# Fitting a nanobody to an SRPBCC family protein

Let's begin with the surface our binder covers. It belongs to an SRPBCC family protein from a Dehalococcoidia bacterium, and it is mostly loops, with parts of strands and a stretch of helix.

Here is the target: MTTLTTKTIVATIDAPFGKVAADLAETFTYPEWGAEFFDGPLRQDSSGGLIVHLPAMGRDVQYRVETDLEHGIFDIFIAPLDGQFAPPLPVRLLRKDDGVDVLRTLIRLPEIPEEGWEQRIAAMERELQRFNQHHQG

And here is our starting nanobody: QVQLVESGGGLVQPGGSLRLSCVDSRSTSKGYSRNWYRQAPGKERELVAALIDGRITNYADSVKGRFTISRDNAKNTVYLQMRDLKPEDTAVYYCNLFFWALLVSGPWGQGTQVTVSS

Computed backbone of the complex, before any changes:
Amino acid sequence: MTTLTTKTIVATIDAPFGKVAADLAETFTYPEWGAEFFDGPLRQDSSGGLIVHLPAMGRDVQYRVETDLEHGIFDIFIAPLDGQFAPPLPVRLLRKDDGVDVLRTLIRLPEIPEEGWEQRIAAMERELQRFNQHHQG
Amino acid sequence: QVQLVESGGGLVQPGGSLRLSCVDSRSTSKGYSRNWYRQAPGKERELVAALIDGRITNYADSVKGRFTISRDNAKNTVYLQMRDLKPEDTAVYYCNLFFWALLVSGPWGQGTQVTVSS
Repeated sequence: MTTLTTKTIVATIDAPFGKVAADLAETFTYPEWGAEFFDGPLRQDSSGGLIVHLPAMGRDVQYRVETDLEHGIFDIFIAPLDGQFAPPLPVRLLRKDDGVDVLRTLIRLPEIPEEGWEQRIAAMERELQRFNQHHQG
Repeated sequence: QVQLVESGGGLVQPGGSLRLSCVDSRSTSKGYSRNWYRQAPGKERELVAALIDGRITNYADSVKGRFTISRDNAKNTVYLQMRDLKPEDTAVYYCNLFFWALLVSGPWGQGTQVTVSS
């Protein structure tokens, strides 16, 4: 029996905290980070919120990010166009002597099967690898 | 663990109808999209219909007006009612769950074959 728990994926980026924070804020504002989930260009609704297409549902979704660059806090919110926002997908930055850790955390709901969960974790690892490659050098 | 079982496929003439069924054991609809996909030989799997949070429907342009997705909560079954079938609808049809709140794809069934030919 598999225990359903919180999972955090960590990547260490060899760059100053301020640069990583600014780059992540830009990355999450424009959802290229999530190319495996979203496609097509961004649109804005009348309130200035973002709309992106989510092929897995064949529909556009509301997309918002709340940030605190000083403390490395990024919360990503998603909702169907005619639905309510789910709890955020959190991203956190931690300062270290040898770089910056980027932490992405998901809580596994009881209904989520092992196969889908493993695929989602692998996708997050690929997302972080692409971001890390941007900072190499 | 969630298990998805598709049924209802078969051979049908153009203009005919079929109803596909997908049994899932889940009792709640919130936070989920219950999807039908299809895959023709040599082609990518494509979304055909989605039932989002048990109420919001979406359809591929190629099937709008001909296909209807619905759910019978008492039977834990999602249906895809297909009418006015055409040869281009020939494919293996899969049901799938998508947890949109976490961007997590649920399991896939083994699929059911629909063949439309004269």

Every structure and every change in binding here is computed from predicted interfaces, not measured. Numbering runs sequentially along each chain, not by an antibody scheme. A script makes each mutant from the best design so far, which we call the working design.

## F98I/A101L

We start in the binder's third variable loop, CDR3. The starting nanobody cannot be placed reliably, so the contacts of F98 and A101 are unknown. The model suggests that F98I/A101L lowers affinity. The mutant's placement is also uncertain, so contacts offer no explanation.

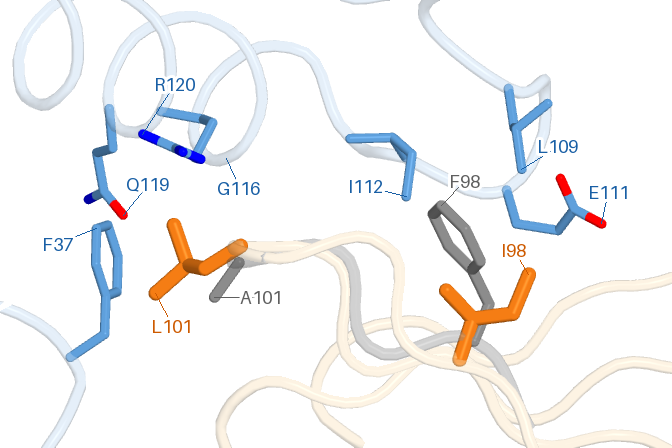
F98I/A101L near target F37, I112 and R120, with the old binder overlaid on the new pose, old side chains gray, new ones orange and target residues blue. Each close-up shows one of several predicted models, with close polar atoms joined by dashes; only those that persist from model to model count as bonds in the text.

## I52T

Next, I52 in CDR2, its partners unknown, becomes a smaller, polar threonine. With I52T, the binder is expected to grip more loosely than the working design. Again, we have no trustworthy structure to interpret.

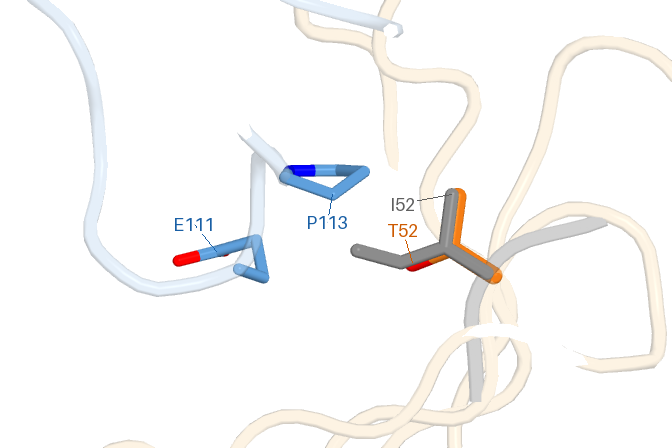
I52T near target E111 and P113, with the old binder overlaid on the new pose.

## L103M

In CDR3, L103, also unplaced, becomes a more flexible methionine. This mutant is predicted to bind more weakly. Its pose remains unresolved, and we keep the starting sequence.

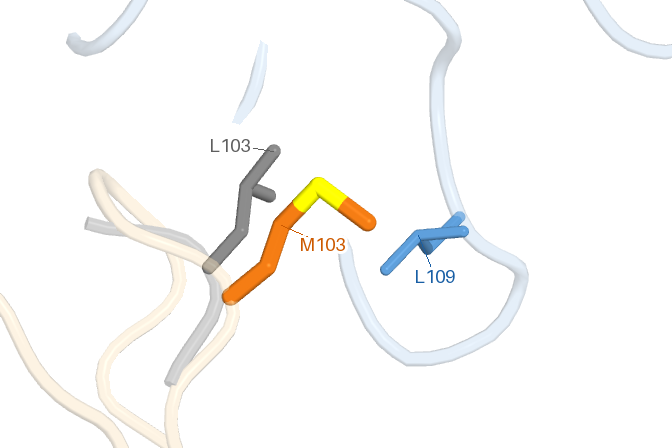
L103M near target L109, with the old binder overlaid on the new pose.

## N58D

N58D puts a negative charge in CDR2, where the asparagine has no known partner. The modelled complex is likely tighter. We now have a credible pose, with D58 against target R59, so charge attraction may contribute. This becomes the working design.

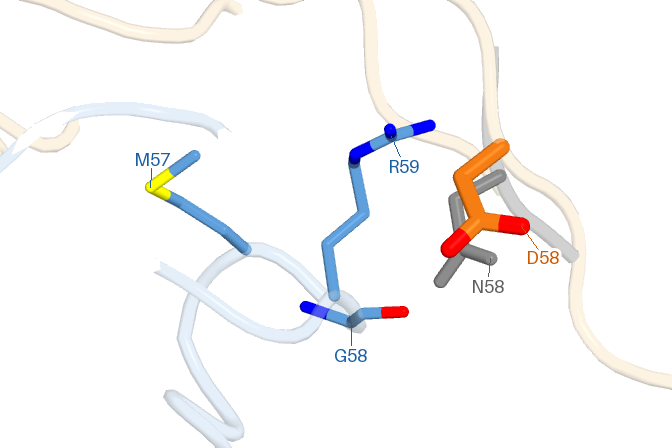
N58D beside target M57, G58 and R59.

## I52R

We can now see I52 resting against target M57, R59 and P80. Changing it to arginine greatly loosens the predicted grip, and the pose becomes unreliable. A long, positive side chain probably suits neither the nonpolar packing nor the neighboring target R59.

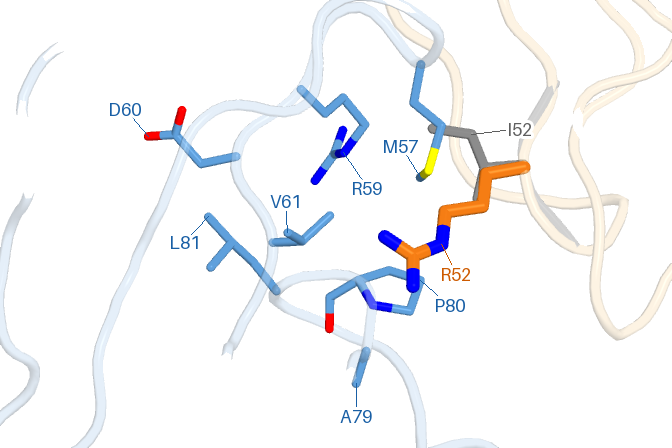
I52R overlaid on the earlier pose, among target M57, R59 and P80.

## I52N/L103H

Here I52 becomes asparagine, while L103 becomes histidine. That leucine contacts target F37, F38, L54, I78 and R120, and its backbone hydrogen-bonds to R120. The model suggests that the pair leaves affinity far lower. No dependable pose remains. Both mutations put polar groups against largely greasy surfaces, and either could be responsible.

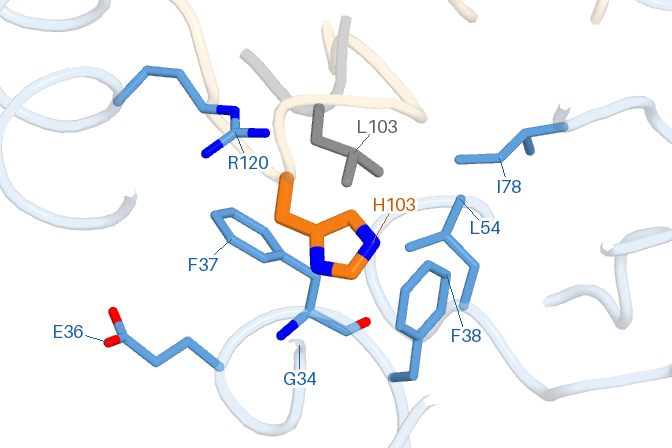
L103H overlaid on the earlier pose, among target F37, F38, L54, I78 and R120.

## G31Y/R55Y

Now we introduce two tyrosines. G31 in CDR1 has no consistent partner, and R55 in CDR2 only grazes target D82. With G31Y/R55Y, the binder is expected to grip more tightly, and we carry both forward.

Y31 lies against target A86 and P87, while Y55 just brushes target D82 and G83. Aromatic rings often pack well on proline, which makes Y31 a plausible contributor, but neither mutation is tested alone.

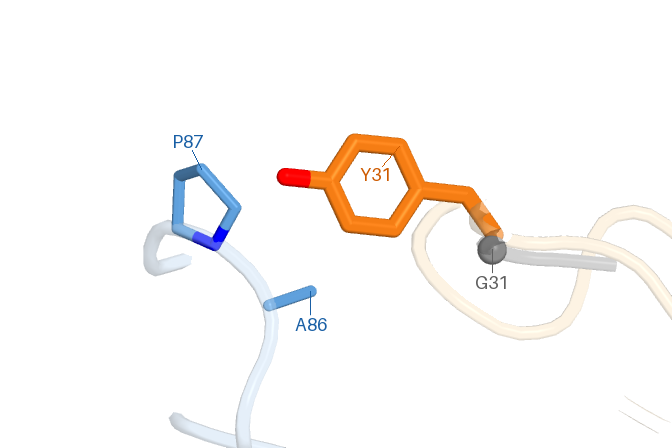
G31Y beside target A86 and P87.

## Y31L/F98L

Two rings become leucines: Y31, on target A86 and P87, and F98, on target L54, A56 and M57. This mutant is predicted to bind far more weakly, and it cannot be placed with confidence. Leucine is still hydrophobic, so ring shape or size may matter at one or both positions.

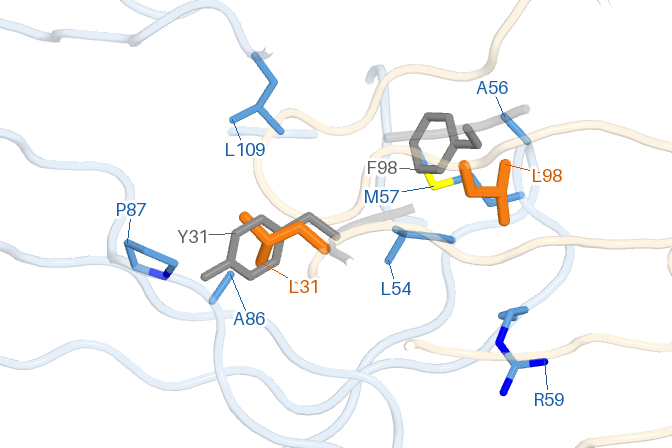
Y31L/F98L with target L54, A56, M57, A86 and P87.

## Y31N/F99R

This time Y31 becomes asparagine, and arginine replaces F99, which lies along target E111, I112 and P113. The modelled complex is likely much looser, and its geometry is uncertain. Any attraction between arginine and target E111 apparently cannot make up for losing the two rings.

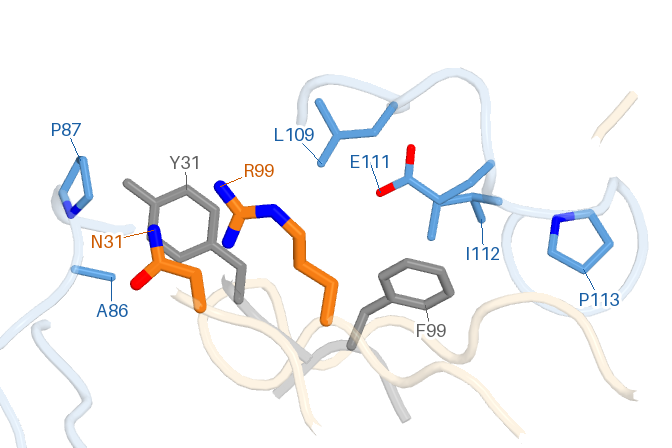
Y31N/F99R with target A86, P87, E111, I112 and P113.

## D58N/S105P

In the working design, D58 forms a salt bridge with target R59, and S105 in CDR3 skims target G116 and Q119. D58N/S105P restores the asparagine and adds a proline. The predicted grip tightens, so we keep both.

N58 hydrogen-bonds to the backbone of target G58, and P105 meets target Q119. Binder I56 gains target R59, while binder R26, L47 and F98 lose target E111, G58 and M57, respectively. We cannot divide the credit, but the salt bridge appears dispensable here.

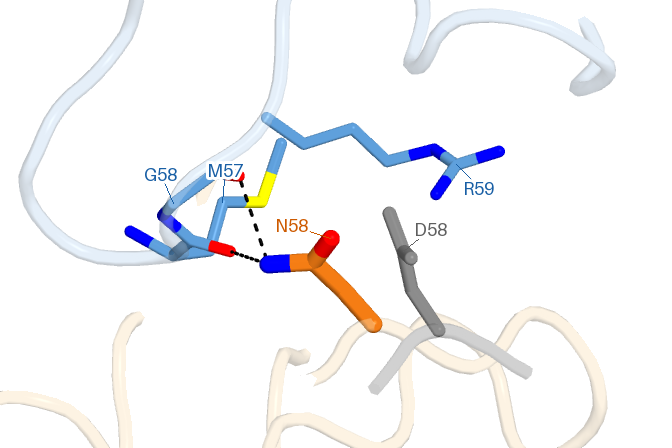
D58N beside target M57, G58 and R59.

## N58Y/V104I

Both side chains grow here. N58 holds that bond to target G58, and V104 in CDR3 touches target I112, G116 and R120. The model suggests that N58Y/V104I leaves affinity lower.

Y58 trades the hydrogen bond for contact with target R59, and I104 adds target W117. Nearby packing shifts, and binder N35 loses its hydrogen bond to the backbone of target A56. The lost bonds may outweigh the added packing.

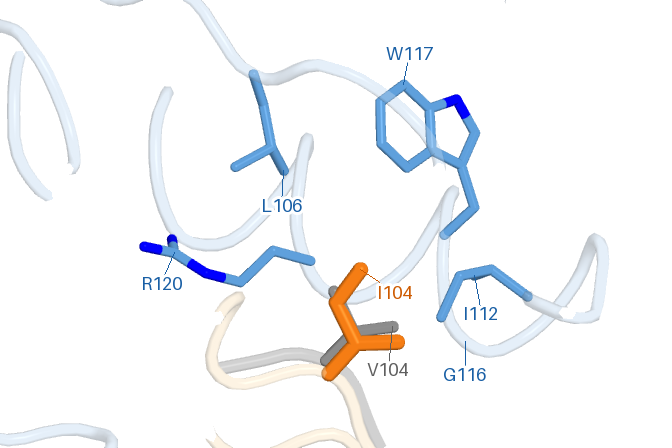
V104I among target I112, G116, W117 and R120.

## A101P

A101 sits at the edge of contact with target I78, A86 and L89. Once it becomes proline, the binder is expected to hold more loosely.

P101 presses on target A86, and some contacts appear elsewhere. But binder Y31 loses target P87, binder S33 loses target M57, and binder Y37 loses its bond to target A56. Proline may shift how the whole nanobody sits.

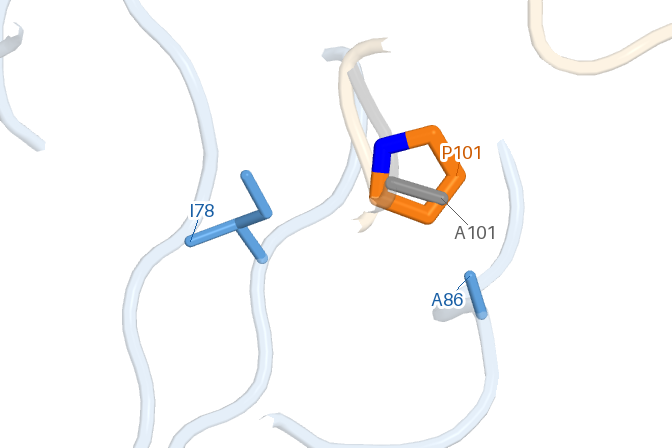
A101P beside target I78 and A86.

## P105G

P105, which rests on target Q119, now becomes glycine. This mutant is predicted to bind more strongly and becomes the working design. G105 only grazes target P113 and G116, so contacts don't explain the gain. Perhaps a more flexible backbone helps CDR3 settle.

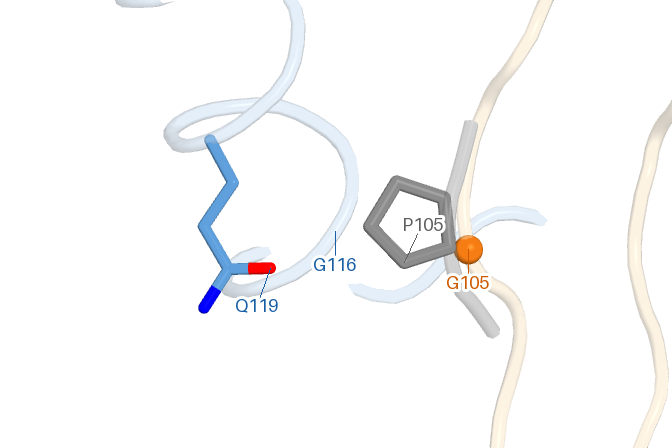
P105G near target G116 and Q119.

## A101V

A101, now just brushing target A86 and L89, becomes valine. The modelled complex is likely looser. V101 packs against target A86, but binder L102 loses target L109, and binder L103 loses target I78. As with proline, a larger residue seems to gain its contact at the expense of others.

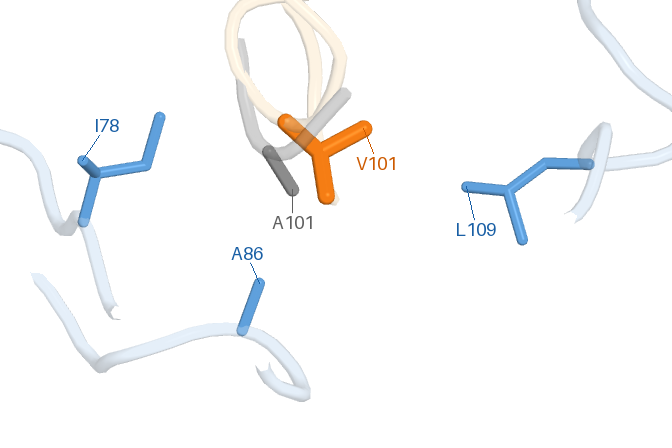
A101V among target I78, A86 and L109.

## T28N/W100L

T28 in CDR1 hardly reaches target E111, whereas W100 in CDR3 spans target M57, I78, A79, P80 and A86. We alter them to asparagine and leucine, and the predicted grip loosens sharply, leaving no reliable pose. Losing the broad tryptophan ring is the likelier cause, though the pair does not isolate it.

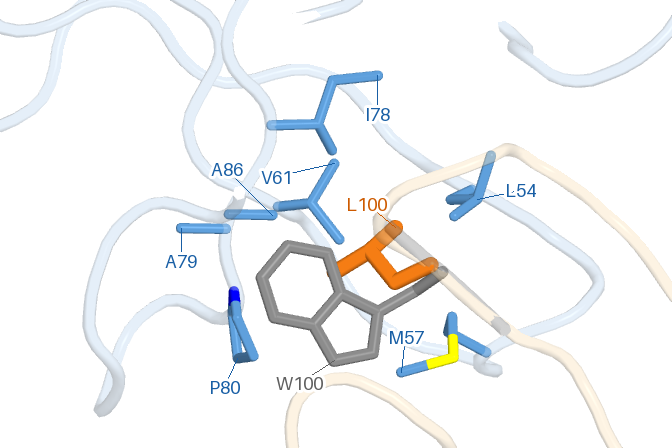
W100L overlaid on the earlier pose, among target M57, I78, A79, P80 and A86.

## L103Y

We return to L103, nestled among target F37, F38, L54, I78 and R120, and make it tyrosine. The model suggests that this leaves affinity far lower.

Y103 loses target L54 and the backbone hydrogen bond to target R120, while binder V2 loses target E111. The bulky, polar-tipped ring probably fits poorly. Methionine also fared worse, as did histidine in a double mutant, which suggests that leucine's shape matters.

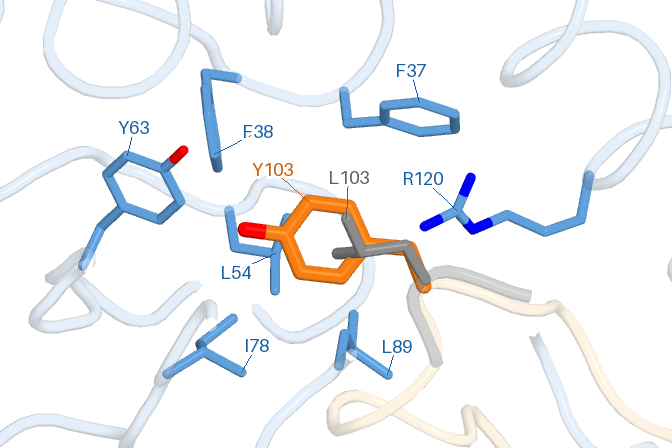
L103Y among target F37, F38, L54, I78 and R120.

## What this target wants from a binder

The best design is the one reached with P105G. It differs from the start by G31Y/R55Y/S105G, has a confidently modelled interface, and is predicted to bind far more strongly.

Here is its sequence: QVQLVESGGGLVQPGGSLRLSCVDSRSTSKYYSRNWYRQAPGKERELVAALIDGYITNYADSVKGRFTISRDNAKNTVYLQMRDLKPEDTAVYYCNLFFWALLVGGPWGQGTQVTVSS

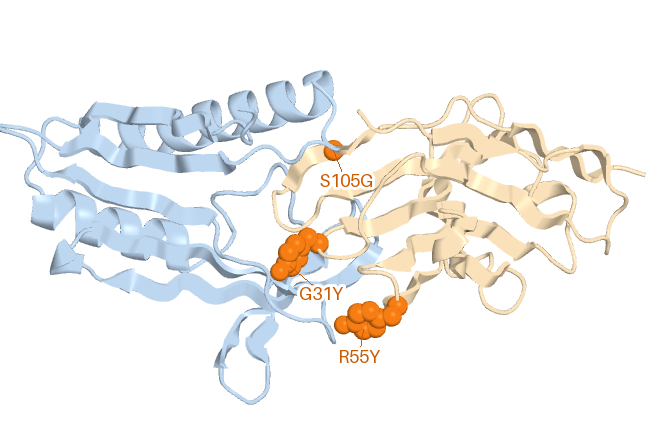
The final complex, with the target pale blue, the binder pale orange and the side chains changed by G31Y/R55Y/S105G as orange spheres.

The predictions favor a hydrophobic CDR3. W100 spreads over target M57 and I78 through P80, and L103 fits beside target F37, F38 and L54. Binder F98, F99, L102 and V104 extend that packing, and the backbones of L102 and L103 hydrogen-bond to target R120. Alongside them, small residues do best: alanine at 101 and glycine at 105.

Around target A56 through R59, the favored design combines nonpolar I52 with hydrogen bonds from N35, Y37 and N58 to the target's backbone. Tyrosines at binder positions 31 and 55 are favored as a pair, with Y31 making the clearer contact.

The predictions argue against polar or charged residues at binder position 52, replacing L103, and enlarging A101. They also disfavor removing the rings at 31 and 98 through 100, although that evidence comes entirely from double mutants.